Target, a hemerythrin-like domain-containing protein from Candidatus Accumulibacter: MTQMRTLVKWDDSYSLELPEIDAQHRTLLELINSLWQAIVTQTSAEHLLPHVEALERYTLTHFAEEEQFMLASGYPRLEEHRAAHRSFEQRIAGEKAIVLDGGFVRLDLVRFLNDWLINHILVVDKDYAQYVKQGERPSSFLGRFFRKFA

Starting minibinder: PNEIFRLRVDPDRRFRDRDDLRRYHDRIMDRIDDILRRGFREAGMDGAQAEQLIEPIFQVVNFDFDDDRRDDDDVFRDFLRAARRLQRRLRRLQ

Computed backbone of the complex, before any changes:
């Protein structure tokens, strides 16, 4: 029996102590790992497209829910968050278009997805989670994230 | 010898800085993409063979260039080590 290899394992340090958001982040990790495994073991557009589409659909839902939570709480960095989400969505839509045109999903996409998600969890979403619990708490890492990914 | 699975890694490669390493890494990733596509289409690589490449490819693709806690020379050596591991695994596919 071949055991599925994981690009990124869930780590307890990724938890925001927000169970619904944590569950969504686990699902995103599973979708990214599934896409990576498909790229390495099945490289045809026919096999890759469902993985890209699943990631796209779940990402849109997750971002919409995150943005609603941030709006309702008055989180001051909502617009920076939205810009990062739009940039990520544009990247996924571009990759989907390539696959629809008979192309292949490249390994640099998976590295981008992995880097983006972990930084999103560790820097940006943690800032939001702390804001909800304790009020505003400036972070020196937020500027670097938004410059890189927004 | 099957050129489709060849990954060229210079064990003595010198890097000026981490941006130079990042550019080299991009070329290695492009080559890995080509190896996978042509391995399936032209060399008859099957899923079981591809499964053997998952971990070595992961070590190269997900390599961390931005860990400021580490010395540049250690980062360069560790990347080349990961790339050579993948190279050795690919040689088994001929």
């Amino acid at each position: 029996m071949t055991q599925m290899r994981t690009l990124v394992k869930w780590d307890d340090s990724y938890s925001l102590e927000l169970p619904e958001i944590d569950a969504q982040h686990r699902t995103l990790l599973e979708l990214i790992n599934s896409l990576w495994q498909a790229i390495v073991t099945q490289t045809s557009a026919e096999h890759l497209l469902p993985h890209v589409e699943a990631l796209e659909r779940y990402t849109l839902t997750h971002f919409a829910e995150e943005e609603q939570f941030m709006l309702a709480s008055g989180y001051p960095r909502l617009e920076e968050h939205r810009a990062a989400h739009r940039s990520f969505e544009q990247r996924i839509a571009g990759e989907k278009a390539i696959v629809l045109d008979g192309g292949f999903v490249r390994l640099d996409l998976v590295r981008f997805l992995n880097d983006w998600l972990i930084n999103h969890i560790l820097v940006v979403d943690k800032d939001y989670a702390q804001y909800v619990k304790q009020g505003e708490r400036p972070s020196s890492f937020l500027g670097r994230f938004f410059r890189k990914f927004a | 010898p099957n050129e489709i699975f060849r990954l060229r890694v210079d064990p003595d490669r010198r890097f000026r800085d981490r941006d130079d390493l990042r550019r080299y890494h991009d070329r290695i990733m492009d080559r890995i993409d080509d190896i996978l596509r042509r391995g399936f289409r032209e060399a008859g690589m099957d899923g079981a063979q591809a499964e053997q490449l998952i971990e070595p490819i992961f070590q190269v693709v997900n390599f961390d260039f931005d860990d400021d806690r580490r010395d540049d020379d250690d980062v360069f050596r560790d990347f080349l080590r990961a790339a050579r591991r993948l190279q050795r695994r690919l040689r088994r596919l001929q």

All structures and binding changes here are computational predictions, not measurements.

## Variant 1: F40H/E51R

In the starting design, our first running best, F40 rests against target V40, T41 and T43, while E51 grazes target Q3 and T41. How would affinity compare with F40H/E51R?

Result: Predicted affinity is higher, making this the running best. H40 keeps the T41 and T43 contacts and hydrogen-bonds to the target's V40 backbone, while R51 only brushes T41. A polar ring plausibly suits this threonine-lined edge, though neither mutation is isolated.

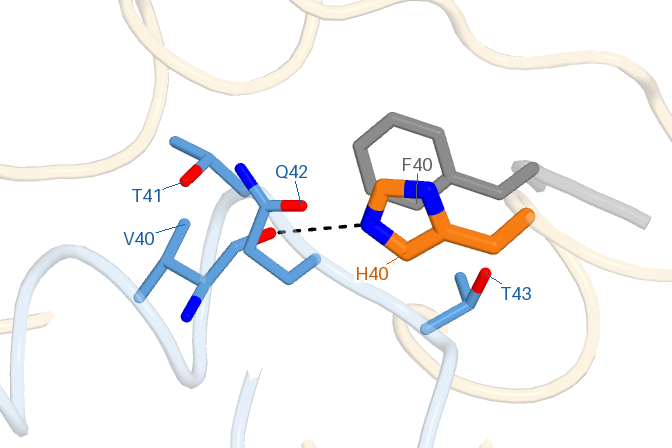
F40H beside target V40 through T43, with the old side chain gray, the new orange and target residues blue. Dashes in these pictures mark polar contacts in a single prediction; the discussion ignores those that don't recur across predictions.

## Variant 2: R37W/H40E

Binder R37 leans on target F104, and H40 bonds to the target's V40 backbone. Does R37W/H40E bind more tightly or more loosely?

Result: Far more loosely, by prediction, with no reliable pose. Glutamate cannot ordinarily donate histidine's hydrogen bond, and tryptophan may be too bulky, but either explanation is conjecture.

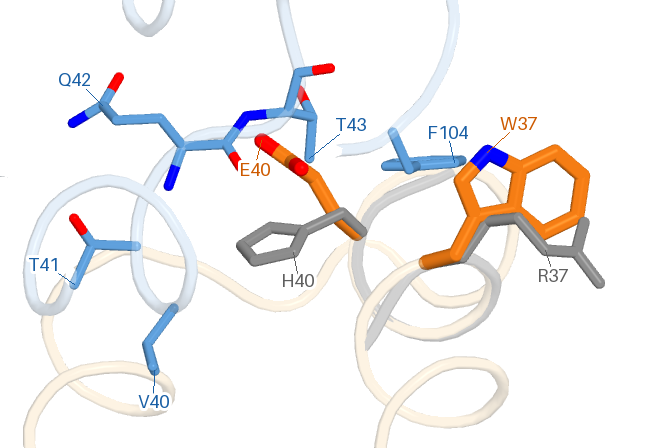
R37W/H40E overlaid on the earlier pose, near target V40 through T43 and F104.

## Variant 3: A50W/F63M

Binder A50 touches target T41, and F63's backbone hydrogen-bonds to target R111. Would dropping A50W/F63M mean missing a better binder?

Result: No, predicted binding falls steeply, and no convincing complex forms. Methionine could keep a backbone bond, so crowding by tryptophan in alanine's small space seems the likelier cause.

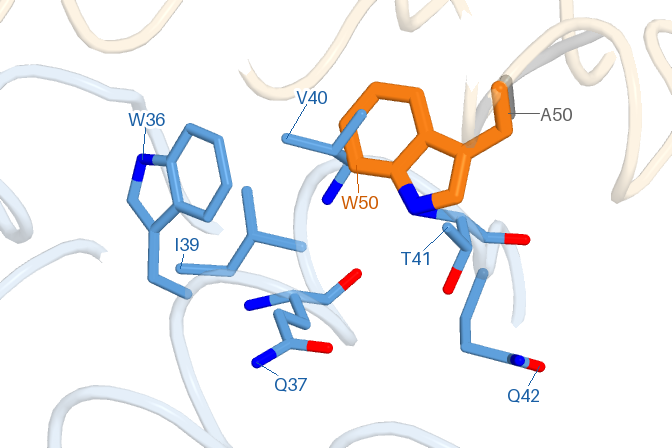
A50W overlaid on the earlier pose, near target W36, V40 and T41.

## Variant 4: E55D/F58L/F63D

Binder E55 has no steady partner, F58 lies against target L7 and W36, and F63 bonds to target R111. Imagine E55D/F58L/F63D: how does affinity compare?

Result: Computed affinity is much lower, and the binder docks differently. L58 keeps only W36, D63 forms a salt bridge with target R5, and D55 remains unpaired. The new bridge apparently cannot replace the original fit.

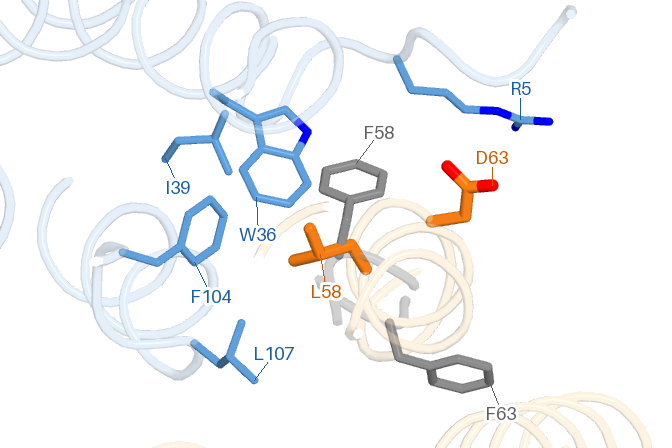
F58L/F63D near target R5 and W36, with the old binder overlaid on the new pose.

## Variant 5: D33L/I54V/V61T

Binder D33 forms a salt bridge with target R106 and a hydrogen bond to L107's backbone. I54 covers target W36, Q37, V40 and T41, and V61 meets target L107 and R111. Is D33L/I54V/V61T tighter or looser?

Result: Much looser in the model. L33 touches target F104 and L107 but cannot make aspartate's bonds. V54 reaches only target L7 and V40, and T61 loses R111. Any of these losses could contribute.

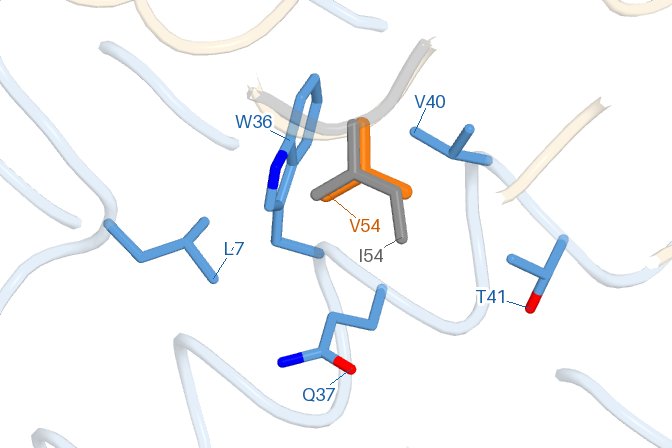
I54V beside target L7, W36, Q37, V40 and T41.

## Variant 6: F58K

Binder F58 sits against the target's nonpolar L7 and W36. Would skipping F58K cost us a better binder?

Result: No, predicted binding drops sharply. K58 still touches both and hydrogen-bonds to the target's T6 backbone, but the pose shifts and binder D30 loses its salt bridge with target R106. A flexible, charged chain probably fills this hydrophobic site less well than a ring.

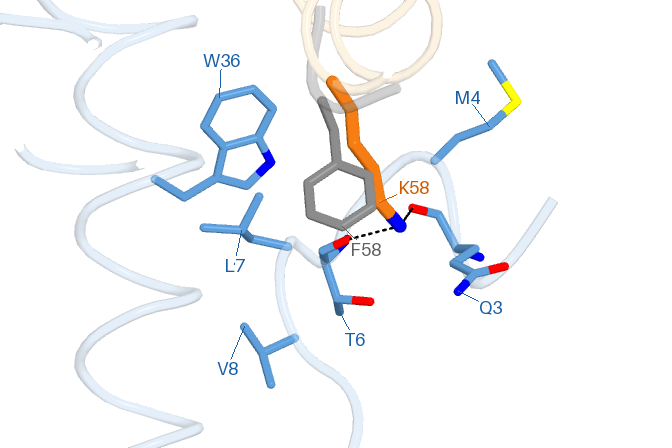
F58K beside target T6, L7, V8 and W36.

## Variant 7: I54M/E55D

Binder I54 spans target W36, Q37, V40 and T41, while E55 lacks a lasting contact. What happens to affinity with I54M/E55D?

Result: Predicted affinity is roughly unchanged, so the running best stays. M54 retains all those neighbours except T41, and D55 skims target M4. Methionine appears to supply similar hydrophobic cover.

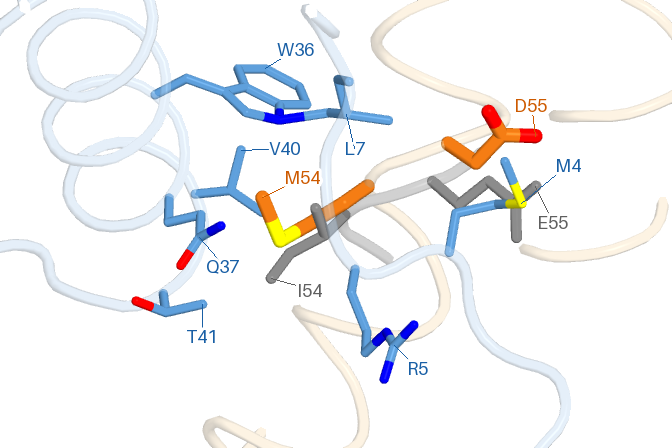
I54M/E55D near target M4, W36, Q37 and V40.

## Variant 8: N62F

Binder N62 touches only target N114. Does N62F bind more tightly or more loosely than the running best?

Result: More tightly, by prediction, and it is carried forward. F62 reaches target V8, W36, V110, R111 and N114, and binder E55 and F58 gain contact with target T6. The ring likely fills a largely hydrophobic patch that asparagine left uncovered, outweighing the contacts that binder L36 and I57 lose.

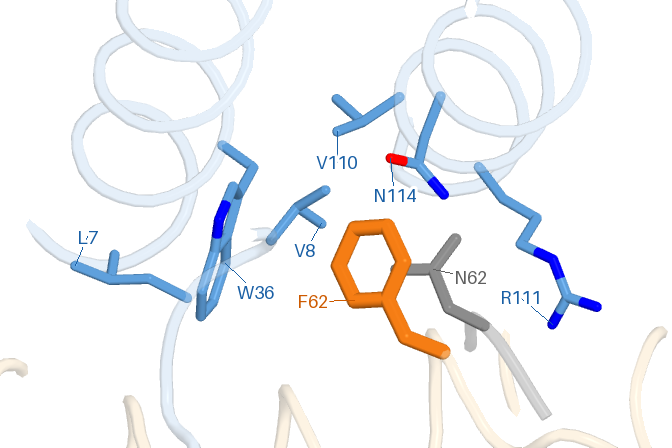
N62F among target V8, W36, V110, R111 and N114.

## Variant 9: D30N/R37Y/D73R

Binder D30 pairs with target R106, R37 rests on target F104, and D73 has no regular target contact. Would leaving out D30N/R37Y/D73R mean missing a better binder?

Result: Yes, it is predicted to bind better and becomes the running best. N30 hydrogen-bonds to R106, Y37 lies against F104, and R73 stays unengaged. Aromatic pairing may help, as may removing negative charge, but the effects cannot be separated.

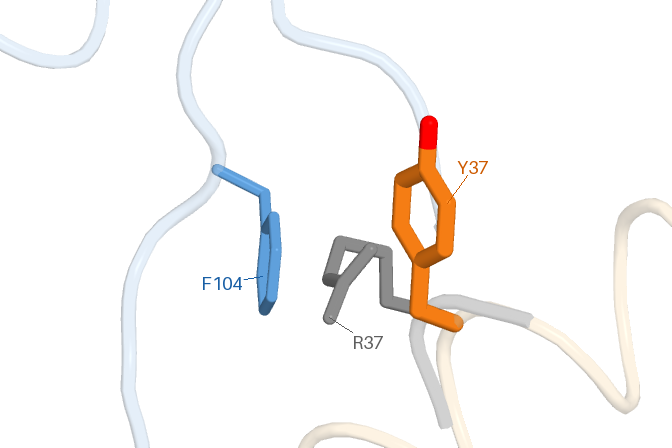
R37Y beside target F104.

## Variant 10: N30D/H40G/Q59A

Binder N30, H40 and Q59 hydrogen-bond to target R106, the V40 backbone and the R5 backbone, respectively. How would N30D/H40G/Q59A compare?

Result: Modelled affinity is lower. D30 restores the salt bridge, but G40 only grazes target Q42 and A59 loses its contact. The missing hydrogen bonds may matter, as may binder D33 now lying near the like-charged target D108.

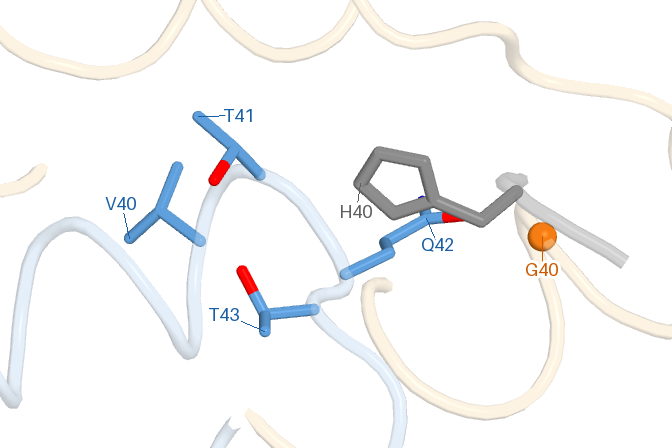
H40G beside target V40 through T43.

## Variant 11: R41I/V61A

Binder R41 hydrogen-bonds to the target's T43 backbone. V61 touches target L107 and bonds through its backbone to R111. Is R41I/V61A tighter or looser?

Result: Far looser, the model predicts, with no dependable pose. Isoleucine cannot replace arginine's hydrogen bond, and alanine offers L107 less nonpolar surface. Either could be responsible.

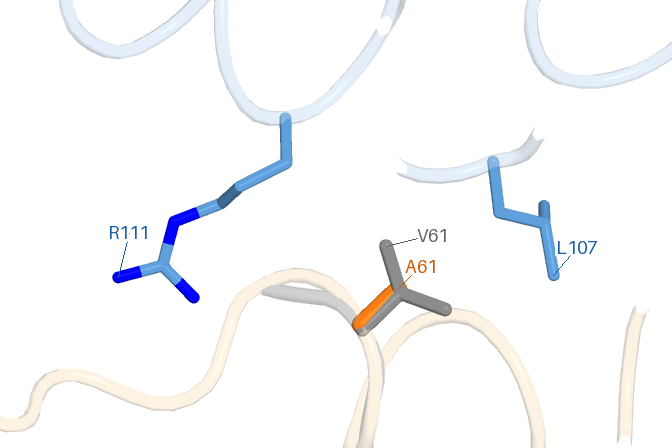
V61A overlaid on the earlier pose, near target L107 and R111.

## Variant 12: H40Y

Binder H40 bonds to the target's V40 backbone and nestles against T41 and T43. Would discarding H40Y lose a better binder?

Result: No, predicted binding is much weaker, although Y40 hydrogen-bonds to the backbones of target V40, T41 and Q42. It leaves T43, binder I54 and E55 lose target T6, and binder D33 nears target D108. The longer side chain may unsettle the wider fit, though the local contacts alone do not explain the drop.

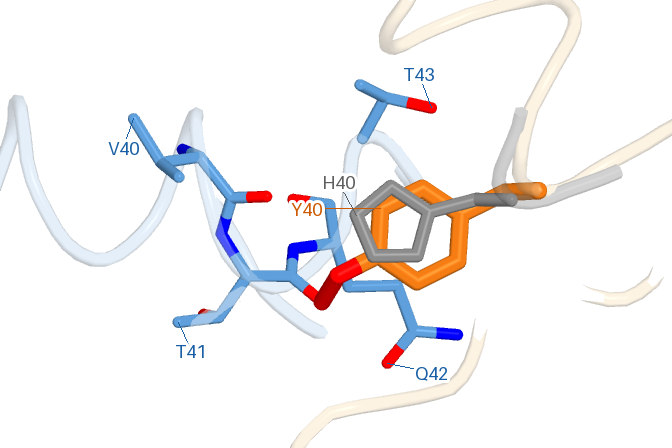
H40Y beside target V40 through T43.

## Variant 13: H25W/I57M

Binder H25 only brushes target R111, while I57 presses against target W36. Suppose we make H25W/I57M: where does affinity go?

Result: Computed affinity falls a long way, and no trustworthy pose emerges. Tryptophan's bulk or methionine's different shape could disturb the packing, but there are no contacts to judge by.

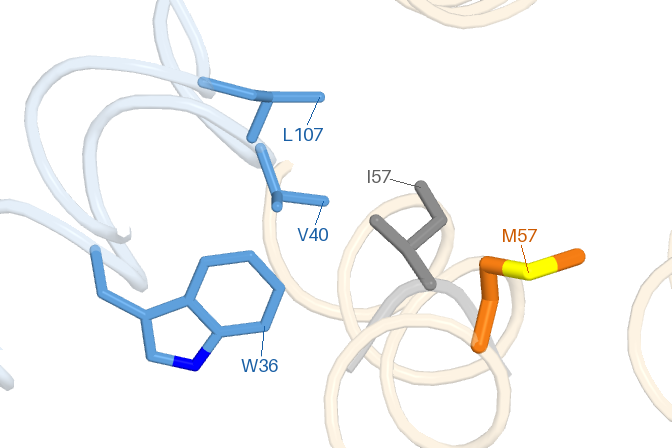
I57M overlaid on the earlier pose, near target W36, V40 and L107.

## Variant 14: H40Y/F58M

Binder H40 meets target V40, T41 and T43, and F58 now contacts target R5 through V8 as well as W36. Does H40Y/F58M tighten or loosen binding?

Result: It loosens predicted binding greatly, leaving no credible pose. H40Y alone already causes a large drop, so methionine's share is unknown, though losing the broad ring may add to it.

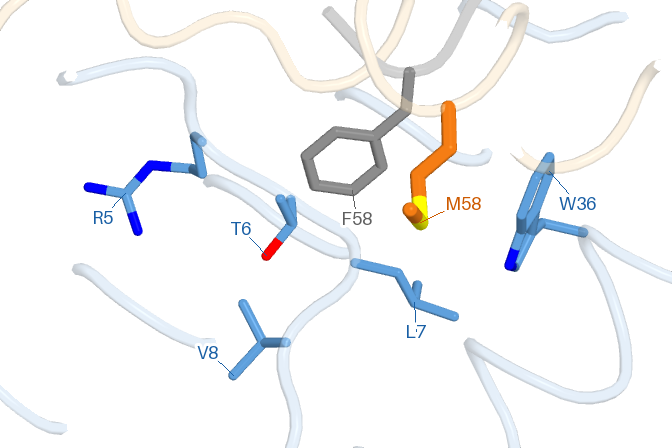
F58M beside target R5 through V8 and W36.

## Variant 15: R51E/E55D

Binder R51 skims target T41, and E55 lies along target M4 and T6. Would passing over R51E/E55D mean missing a better binder?

Result: No, predicted binding declines steeply. E51 still only skims T41, while D55 trades its contacts for a salt bridge with target R5. Binder I54 loses target T6, and F58 loses target R5 and V8. E55D was tolerated in variant 7, before E55 engaged this loop, so shortening may now cost more. The charge reversal at 51 could also contribute.

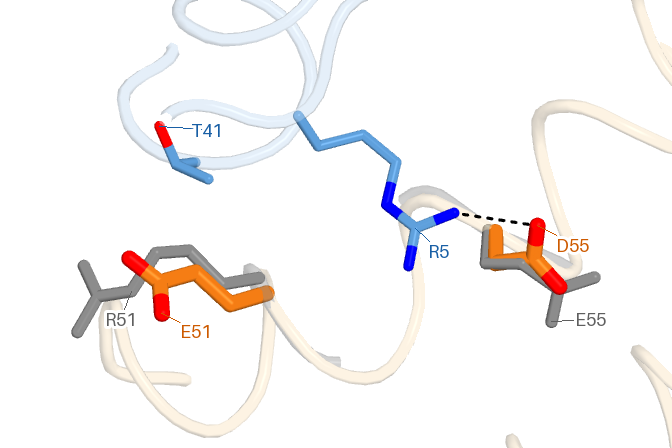
R51E/E55D near target R5 and T41, with the old binder overlaid on the new pose.

## Variant 16: N30D/F76Y

Binder N30 hydrogen-bonds to target R106, and F76 makes no steady target contact. How does affinity compare with N30D/F76Y?

Result: Predicted affinity is lower. D30 forms a salt bridge with R106, and Y76 stays unengaged. As in variant 10, binder D33 approaches target D108, hinting that an acid at 30 brings repulsion nearby. An effect of Y76 on the binder's fold remains possible.

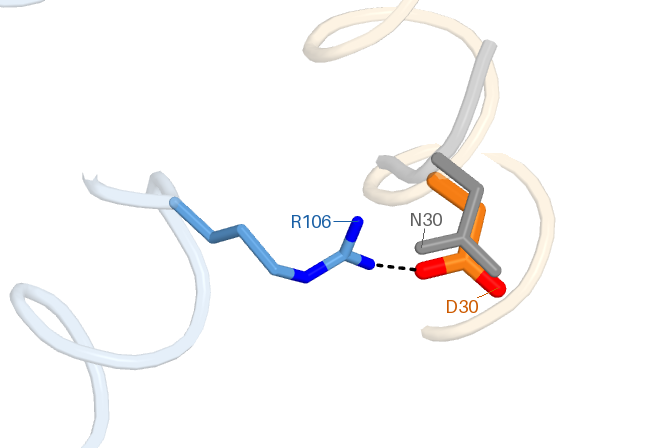
N30D beside target R106.

## What does this target want from a binder?

The overall best is variant 9, which carries D30N/R37Y/F40H/E51R/N62F/D73R. It has a confidently modelled interface and is predicted to bind far better than the start.

Final sequence: PNEIFRLRVDPDRRFRDRDDLRRYHDRIMNRIDDILYRGHREAGMDGAQARQLIEPIFQVVFFDFDDDRRDDRDVFRDFLRAARRLQRRLRRLQ

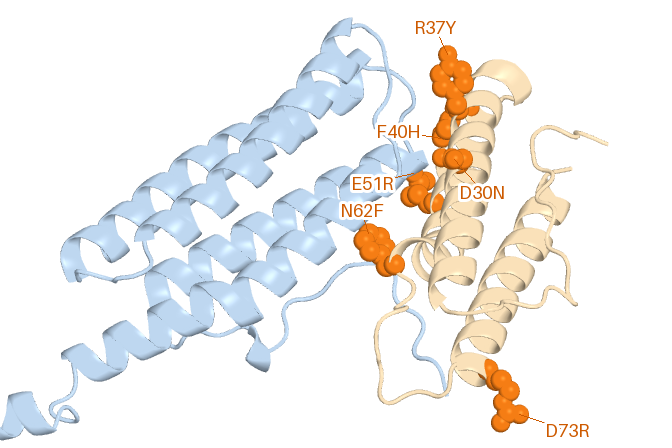
The final complex, with the target pale blue, the binder pale orange and side chains changed from the start as orange spheres.

The predictions favor hydrophobic cover around target W36 and L107. Phenylalanines at binder positions 58 and 62 have the clearest support, each from a single mutation. Binder I54, I57 and V61 complete this surface, with methionine apparently tolerated at 54.

Around that core, they favor compact H40 and hydrogen-bonding R41 against target V40 through T43, and D33 bonding to target R106 and L107. Neutral N30 faces target R106, aromatic Y37 meets target F104, and E55 and Q59 engage the target's N-terminal loop. Apart from H40, these preferences rest on combined mutations.

The clearest things to avoid are lysine at binder position 58 and tyrosine at 40. Tryptophan at 25, 37 or 50 and aspartate at 30 are also suspect, though never isolated. Extra hydrogen bonds and salt bridges repeatedly accompany weaker predicted binding, so the model seems to favor them only when the surrounding fit is preserved.